What makes a better nanobody against UPF0235 protein VR73_04485: a swap-by-swap walkthrough

The target is UPF0235 protein VR73_04485 from Gammaproteobacteria, possibly just one domain of it.

Target sequence: MYRASDTQTVSFVATDRGNLLLHCHIQPKASRDAIVGIHDGRLKVQVASPPLDGKANEQLIRFLAKTLGVAKSRVTLVRGHSSRFKTLLIDGLDRLPDDFPCQP

Starting nanobody, numbered straight along the chain: QVQLQESGGGLVQPGGSLRLSCAASGFTISSASNRWYRQAPGEEREFVAFISSGGGSTNYADSVKGRFTISRDNGKNTLYLQMNSLKPEDTAVYFCVALERRGSDSWGQGTQVTVSS

Predicted starting complex, target first:
């Protein structure tokens, strides 16, 4: 264990006044889209897409919107456009659904 | 019915500043979350800035953080983007976007910003 009391690395999700920020680590070239756990304070997400940029980002947004039960337009990639480490803003959701695959 | 109209774009030298405006009609700007996106010719649309419906939360792309500020004037029903320390790579058409709680996003037609010596 490291930093269990350290707020910057404990949770992949942060609340932001009626919005959520999801801090993700993206695995491309997977056989399917899936949330596969938490690793180093980031939600590990597999995406069934060859490239990281462009099409992979669109696939990630669609997958997360579906998983969260929100319209795709509510999900915005705000950081990490060209990086495996991405931050997504979920507009209009102030906590994860109870059936979300991982909980902080 | 719902319309967003951007203004304030233009030609500016590197290091200069511009303030973009986005006037909303047909709805109340503060009842929606608002975003700025930009797009250079032949490139994908890029996120720039976000402000929540209540105004308590903002987010910025890494490329503009510290240089750009998103804000609203609810009395004028207008969204703003203050752009400082402009660089040639900021050259693009800038779009304001409003996302009403129950609807799809609404987009303005865009305003051109050109940063060139």
């Amino acid at each position: 264990m490291y930093r269990a009391s350290d707020t910057q690395t404990v949770s992949f999700v942060a609340t932001d006044r009626g919005n959520l920020l999801l801090h993700c680590h993206i695995q491309p070239k997977a056989s399917r889209d899936a949330i596969v756990g938490i690793h180093d304070g980031r939600l590990k997400v597999q995406v069934a897409s060859p490239p990281l940029d462009g099409k992979a980002n669109e696939q990630l947004i669609r997958f997360l919107a579906k998983t969260l039960g929100v319209a795709k337009s509510r999900v915005t990639l705000v950081r990490g456009h060209s990086s495996r480490f991405k931050t997504l803003l979920i507009d209009g959701l102030d906590r994860l659904p109870d059936d979300f695959p991982c909980q902080p | 019915q719902v319309q967003l109209q951007e203004s304030g774009g233009g030609l500016v030298q590197p290091g200069g500043s511009l303030r973009l405006s986005c006037a909303a009609s047909g709805f109340t700007i503060s009842s929606a979350s608002n975003r700025w996106y930009r797009q250079a010719p032949g490139e994908e649309r890029e996120f720039v800035a976000f402000i929540s419906s209540g105004g308590g939360s903002t987010n910025y792309a890494d490329s503009v953080k510290g240089r750009f500020t998103i804000s609203r004037d609810n009395g004028k029903n207008t969204l703003y983007l203050q752009m400082n320390s402009l660089k040639p790579e900021d050259t693009a058409v800038y779009f304001c976007v409003a996302l009403e709680r129950r609807g799809s996003d609404s987009w303005g037609q865009g305003t051109q910003v050109t940063v060139s010596s």

Structures and binding effects here were all computed, not measured, so read every "better" or "worse" as a prediction.

The first candidate carried serine in place of Phe50, in the second CDR loop. Under this swap, binding to the target was predicted to be far worse, so the starting nanobody remained the current lead. Phe50 had rested against the target's Asn19, Leu89 and Asp91. With Ser50 the model found no placement it could trust. The likely reason is that serine is too small and polar to replace the greasy contact with Leu89.

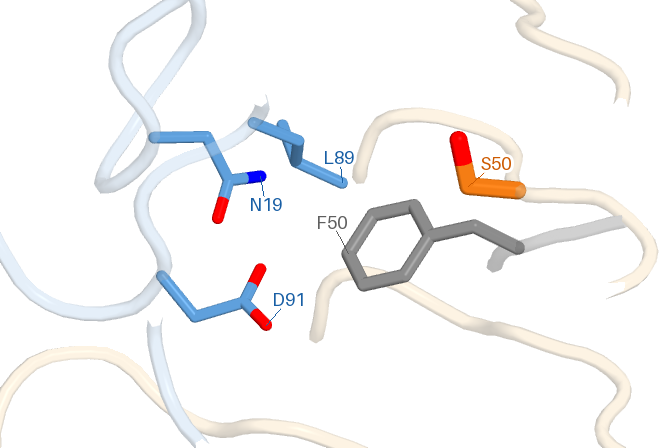
Serine in place of Phe50, with the old side chain in gray, the new one in orange and the target's Asn19, Leu89 and Asp91 in blue. Each close-up shows one of several predicted models, with close polar atoms joined by dashes; a bond that most other predictions lack is treated as absent in the text.

The next candidate paired arginine in place of Gly54 (second CDR) with arginine in place of Glu100 (third CDR). Should the binder carry both, its affinity for the target was expected to fall a long way, and the lead stayed put. Gly54 had made no lasting contact, while the backbone of Glu100 had hydrogen-bonded to the target's Arg74. No dependable pose came back. Extra positive charge near Arg74 may have hurt, but the pair can't be split from this result.

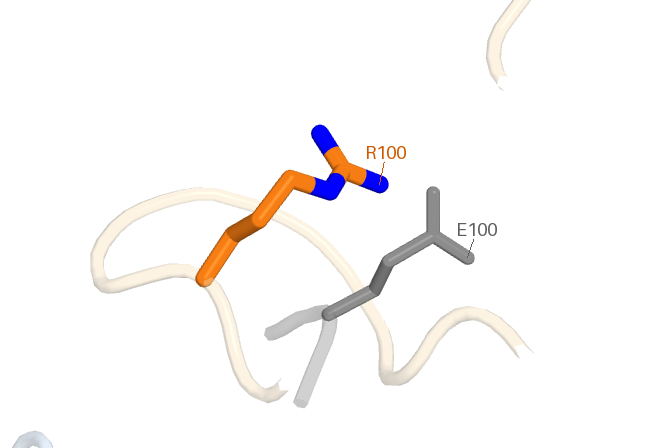
Arginine in place of Glu100, with no target residue close enough to be drawn.

Then came aspartate in place of Gly103 and aspartate in place of Ser104, neighbors in the third CDR. Carrying both, the binder was probably stronger than the current lead, and the two swaps were carried forward. Neither original residue had held a steady contact. Asp103 now lay against the target's Ala71, while Asp104 still touched nothing reliably. Negative charge plausibly suits this area, since Lys72 and Arg74 are close by in the target chain.

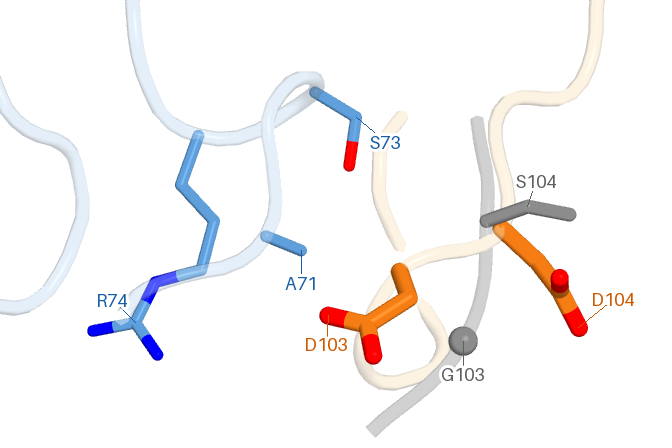
Aspartates in place of Gly103 and Ser104, shown with the target's Ala71, Ser73 and Arg74.

The following candidate put tryptophan in place of Phe50 and asparagine in place of Ser57, both in the second CDR. According to the structural model, the pair greatly decreased binding to the target, and neither was kept. Phe50 had been sitting on Leu89, and Ser57 had hydrogen-bonded to the target's Asp16. The variant gave no trustworthy pose. Both new side chains are larger, so crowding is a fair guess, though not one that can be pinned on either swap.

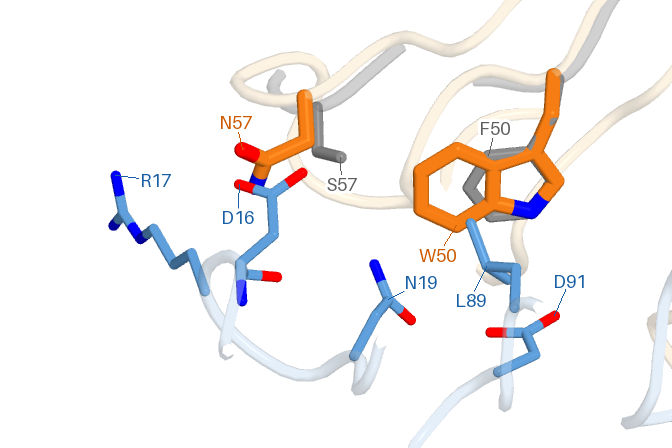
Tryptophan in place of Phe50 and asparagine in place of Ser57, laid onto the earlier design's pose beside the target's Asp16, Arg17, Asn19, Leu89 and Asp91.

Next up was lysine in place of Arg35 (first CDR) with lysine in place of Arg101 (third CDR). Benchmarked against the current lead, this variant was predicted to bind better, and both lysines were carried forward. Arg35 had hydrogen-bonded to the target's Thr76 and formed a salt bridge with Asp91; Lys35 kept only the Thr76 bond. Position 101 had no steady contact before or after. The contacts don't explain the gain: on paper, one was lost.

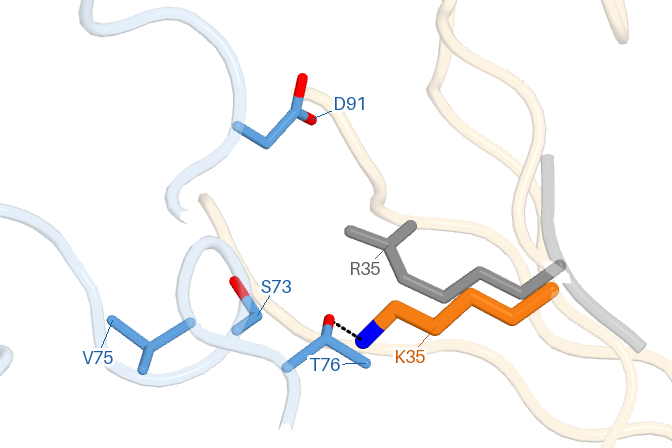
Lysine in place of Arg35, with the target's Ser73, Val75, Thr76 and Asp91.

Another candidate combined glutamate in place of Ser52 (second CDR) with isoleucine in place of Leu99 (third CDR). Under these swaps, binding to the target was predicted to be worse, so the lead didn't change. Ser52 had only grazed Asn19; Glu52 grazed Arg17, Asn19 and Asp91. Leu99 had lightly brushed Ser73, Arg74 and Asp91, whereas Ile99 settled on Ser73 alone. Glutamate near the like-charged Asp91 may have been a poor match, but either swap could be responsible.

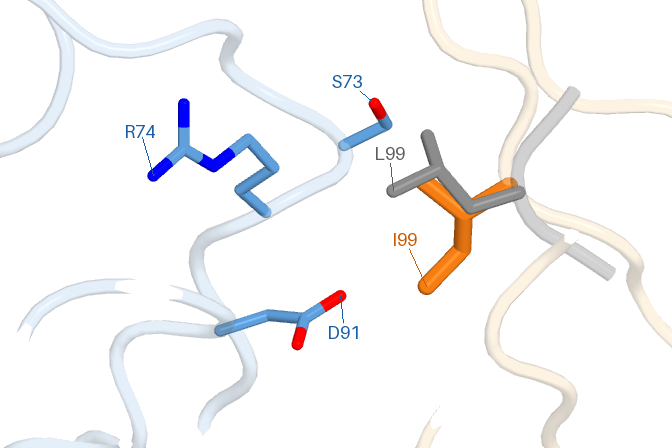
Isoleucine in place of Leu99, with the target's Ser73, Arg74 and Asp91.

A single swap followed: asparagine in place of Asp105, in the third CDR. Should the binder carry it, its affinity for the target was predicted to fall, and Asp105 was retained. That aspartate had made slight contact with the target's Ser73, and Asn105 made no steady contact at all. The two side chains are close in size, so the lost negative charge is the likelier cause, given that Lys72 and Arg74 flank Ser73.

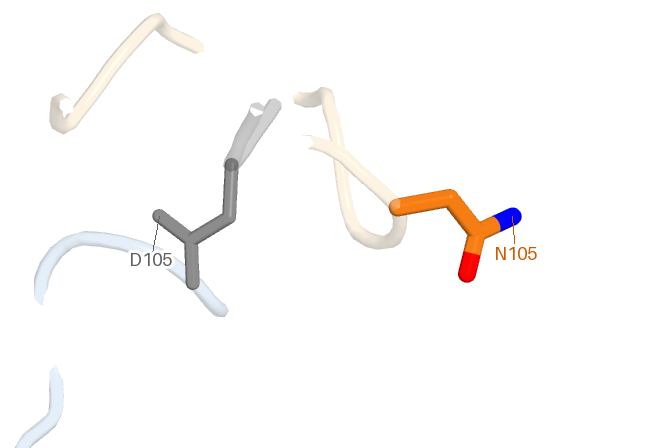
Asparagine in place of Asp105, with the old binder laid onto the new pose and no target residue close enough to be drawn.

The same loop was changed again, with glutamine in place of Asp103 and serine in place of Asp105. Carrying both, the binder was probably weaker than the current lead, so both aspartates stayed. Asp103 had rested on Ala71 and Arg74, with its backbone hydrogen-bonded to Ser73; Gln103 only skimmed Ala71 and Arg74. Ser105 lost the light touch on Ser73, and the whole pose came out different. Removing two negative charges beside Arg74 fits the drop.

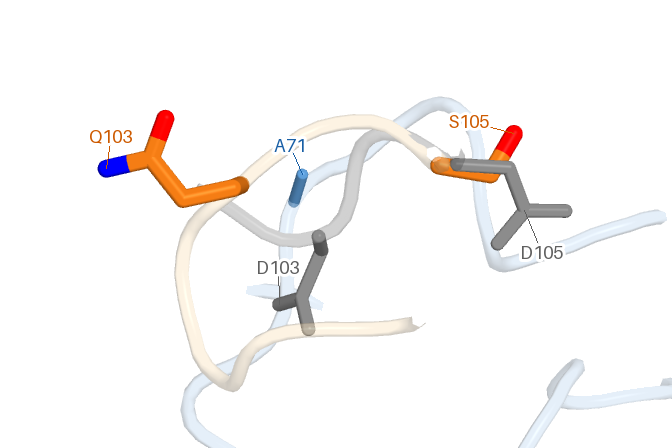
Glutamine in place of Asp103 and serine in place of Asp105, with the old binder laid onto the new pose near the target's Ala71.

Then valine in place of Phe50 was tried together with asparagine in place of Asp105. According to the structural model, the pair decreased binding to the target, and neither was adopted. Val50 kept Leu89 but let go of Asp91, and Asn105 again lost Ser73. The pose shifted: Ser53 gained backbone and side-chain hydrogen bonds to Asp91, while the binder's Glu44 and Asn59 lost contacts with Gly54 and Leu89. Asn105 had already looked unfavorable alone, so this says little about Val50.

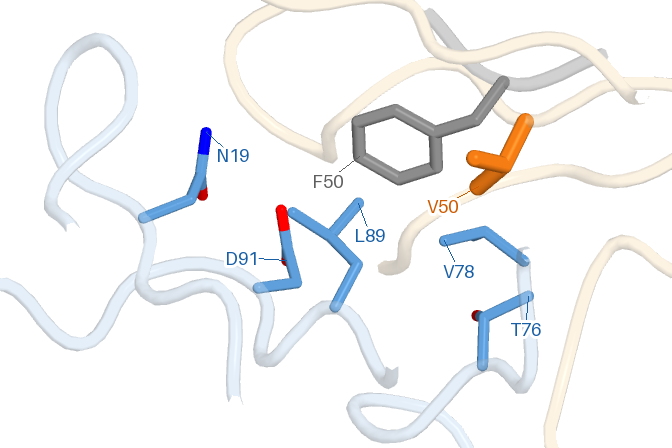
Valine in place of Phe50, with the target's Asn19, Thr76, Val78, Leu89 and Asp91.

The next candidate had asparagine in place of Gly56 (second CDR) and tyrosine in place of Leu99. Benchmarked against the current lead, it was predicted to bind less well, and the lead held. Asn56 kept the backbone hydrogen bond to the target's Arg17, and Tyr99 sat more fully on Ser73. Elsewhere, though, Glu44 lost Gly54, Asp62 lost its packing against Arg79, and Asp103 lost Ala71. Tyrosine's bulk may have disturbed the fit, but the two swaps weren't separated.

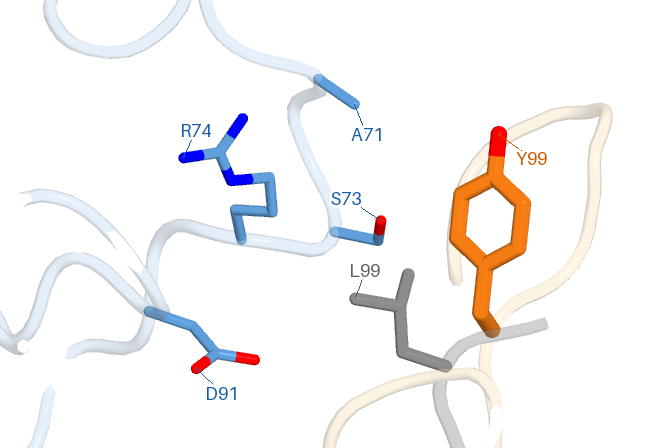
Tyrosine in place of Leu99, with the target's Ala71, Ser73, Arg74 and Asp91.

After that came tyrosine in place of Lys35 and leucine in place of Asp103. Under these swaps, binding to the target was predicted to be far worse, and both were dropped. Lys35 had hydrogen-bonded to Thr76; Asp103 had touched Ala71 and Arg74 and bonded to Ser73 through its backbone. No reliable pose emerged. Both swaps removed a charge, and Leu103 put a greasy side chain near Arg74, which may have contributed.

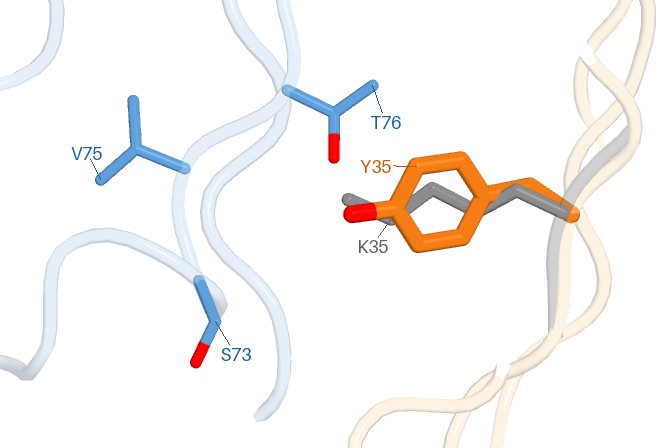
Tyrosine in place of Lys35, laid onto the earlier design's pose with the target's Ser73, Val75 and Thr76.

Another candidate carried arginine in place of Ser33 (first CDR) and tryptophan in place of Phe50. Should the binder carry both, its affinity for the target was expected to fall sharply, so the lead was unchanged. Ser33 had hydrogen-bonded to Asp91, and Phe50 had rested on Leu89 and Asp91. The model offered no convincing pose. Arginine's charge ought to suit Asp91, so size looks the likelier problem, at one position or both.

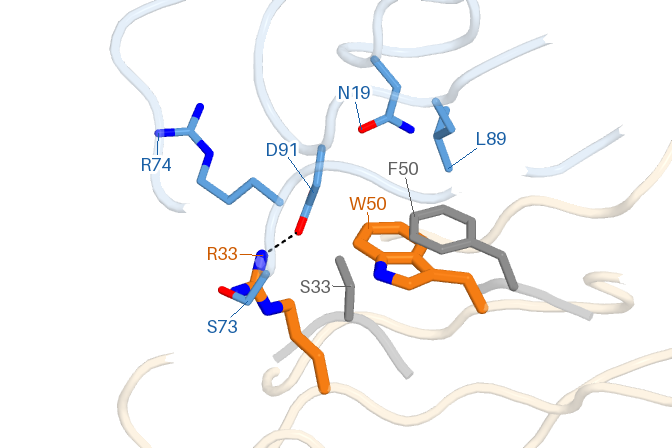
Arginine in place of Ser33 and tryptophan in place of Phe50, with the target's Asn19, Ser73, Arg74, Leu89 and Asp91.

Arginine in place of Ser33 returned, this time with tyrosine in place of Leu99. Carrying both, the binder was probably far weaker than the current lead, and neither was kept. At stake were Ser33's hydrogen bond to Asp91 and Leu99's faint contacts with Ser73, Arg74 and Asp91. Again there was no believable pose. Two much bulkier side chains would be hard to fit, although the blame can't be divided.

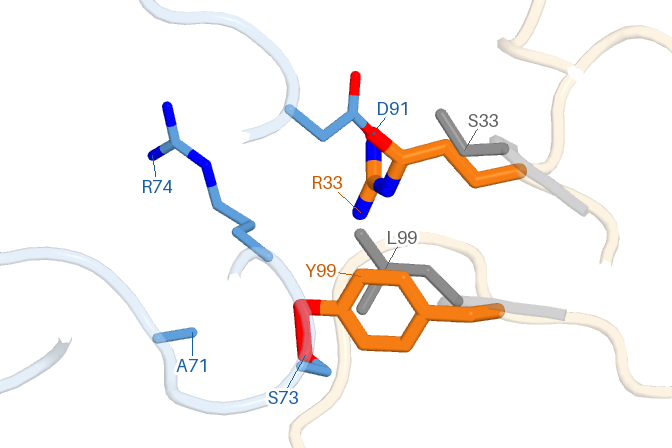
Arginine in place of Ser33 and tyrosine in place of Leu99, with the target's Ala71, Ser73, Arg74 and Asp91.

Valine in place of Phe50 also came back, now beside asparagine in place of Gly54. According to the structural model, this pair increased binding to the target, and both were carried forward. Val50 rested on Thr76 and Leu89. Asn54's side chain hydrogen-bonded to Arg17's backbone and to Asn19, where glycine had held nothing. The pose shifted, with Ser52 bonding to Asn19 and Ser53 to Asp91. Asparagine's polar side chain plausibly helped, but valine's share is unknown.

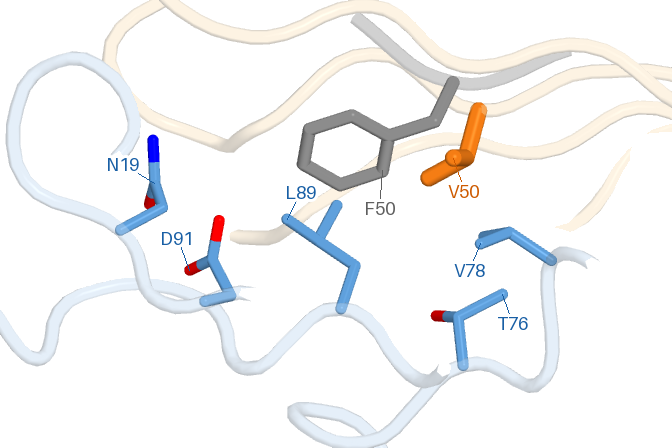
Valine in place of Phe50, with the target's Asn19, Thr76, Val78, Leu89 and Asp91.

Next, arginine in place of Glu100 was tested by itself. Benchmarked against the current lead, the variant was predicted to bind less well, so Glu100 stayed. Glutamate had made only a glancing contact with Ser73, and arginine made none that lasted. Swapping negative for positive charge near Lys72 and Arg74 is the probable cause.

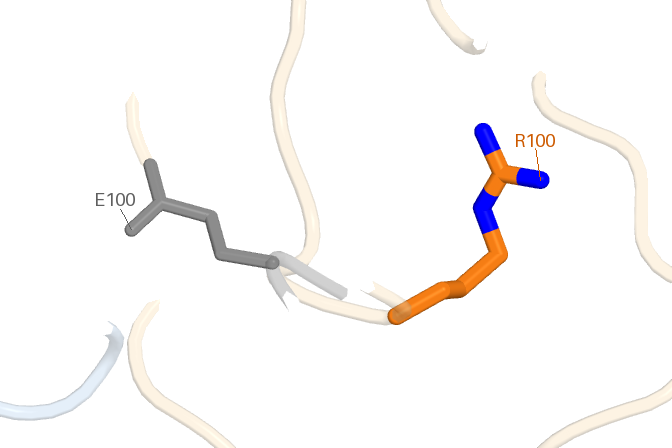
Arginine in place of Glu100, with the old binder laid onto the new pose and no target residue close enough to be drawn.

The second CDR was then given arginine in place of Gly56 and histidine in place of Ser57. Under these swaps, binding to the target was predicted to be far worse, and the lead kept its original pair. Gly56 had lightly touched Arg17, and Ser57 had hydrogen-bonded to Asp16. The new pose couldn't be trusted. Arginine facing Arg17 may mean like-charge repulsion, but histidine's part remains open.

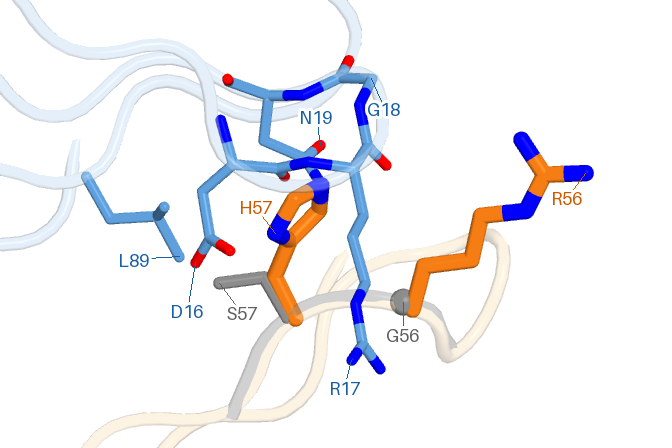
Arginine in place of Gly56 and histidine in place of Ser57, laid onto the earlier design's pose with the target's Asp16, Arg17, Gly18, Asn19 and Leu89.

Two phenylalanines followed, in place of Ser53 and Asn54. Should the binder carry both, its affinity for the target was predicted to fall steeply, and neither was accepted. Ser53 had bonded to Asp91 through both backbone and side chain, and Asn54 to Arg17's backbone and Asn19. No dependable pose survived. Phenylalanine's side chain can't form those hydrogen bonds, which probably matters at such a polar spot.

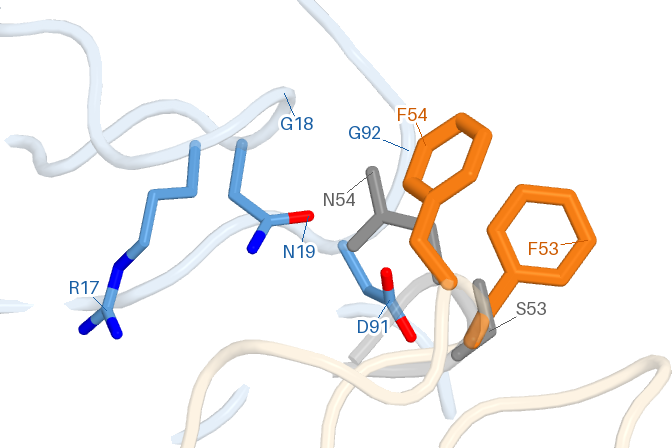
Phenylalanines in place of Ser53 and Asn54, with the target's Arg17, Gly18, Asn19, Asp91 and Gly92.

Alanine in place of Leu99 was a lone swap. Carrying it, the binder was probably stronger than the current lead, and alanine was carried forward. Leu99 no longer had a steady contact in that lead; Ala99 lightly touched Ser73, and Asp103 regained its backbone hydrogen bond to Ser73. A smaller side chain may simply let the loop sit better.

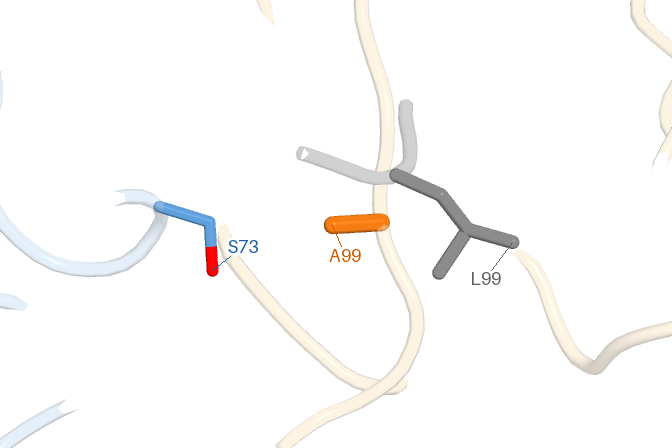
Alanine in place of Leu99, with the target's Ser73.

That last candidate was the best overall, predicted to bind far better than the starting nanobody. It combined Lys35, Val50, Asn54, Ala99, Lys101, Asp103 and Asp104, and its modelled interface was a confident one.

Final sequence: QVQLQESGGGLVQPGGSLRLSCAASGFTISSASNKWYRQAPGEEREFVAVISSNGGSTNYADSVKGRFTISRDNGKNTLYLQMNSLKPEDTAVYFCVAAEKRDDDSWGQGTQVTVSS

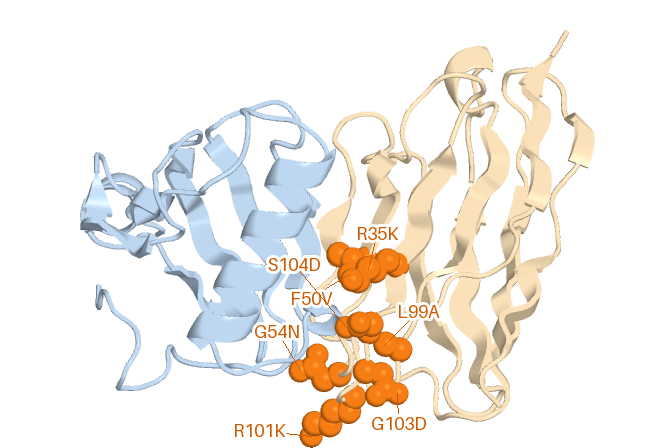
The whole final complex, with the target in pale blue, the binder in pale orange and the side chains that differ from the start as orange spheres.

So what does this target want? The predictions favor a modest greasy side chain at 50, against Thr76 and Leu89: valine featured in the best design, serine failed alone, and tryptophan failed in both pairings. Around it, keep small polar residues: Ser33 and Ser53 for Asp91, Ser52 and Asn54 for Asn19, and Ser57 for Asp16. Bulky replacements at 33, 53, 54 and 57 all did badly, though always in pairs. Lys35 looks useful for its bond to Thr76, and the framework's Phe47 and Asp62 cover Thr76 with Val78 and Arg79 respectively.

In the third CDR, favor negative charge facing Lys72, Ser73 and Arg74. Asp105 and Glu100 have the clearest support, from single swaps; Asp103 and Asp104 arrived together, and in the final model Asp104 formed a salt bridge with Lys72. Keep position 99 small. Avoid adding positive charge at 100, and be wary of it at 54 and 56, where arginine was only tried in pairs.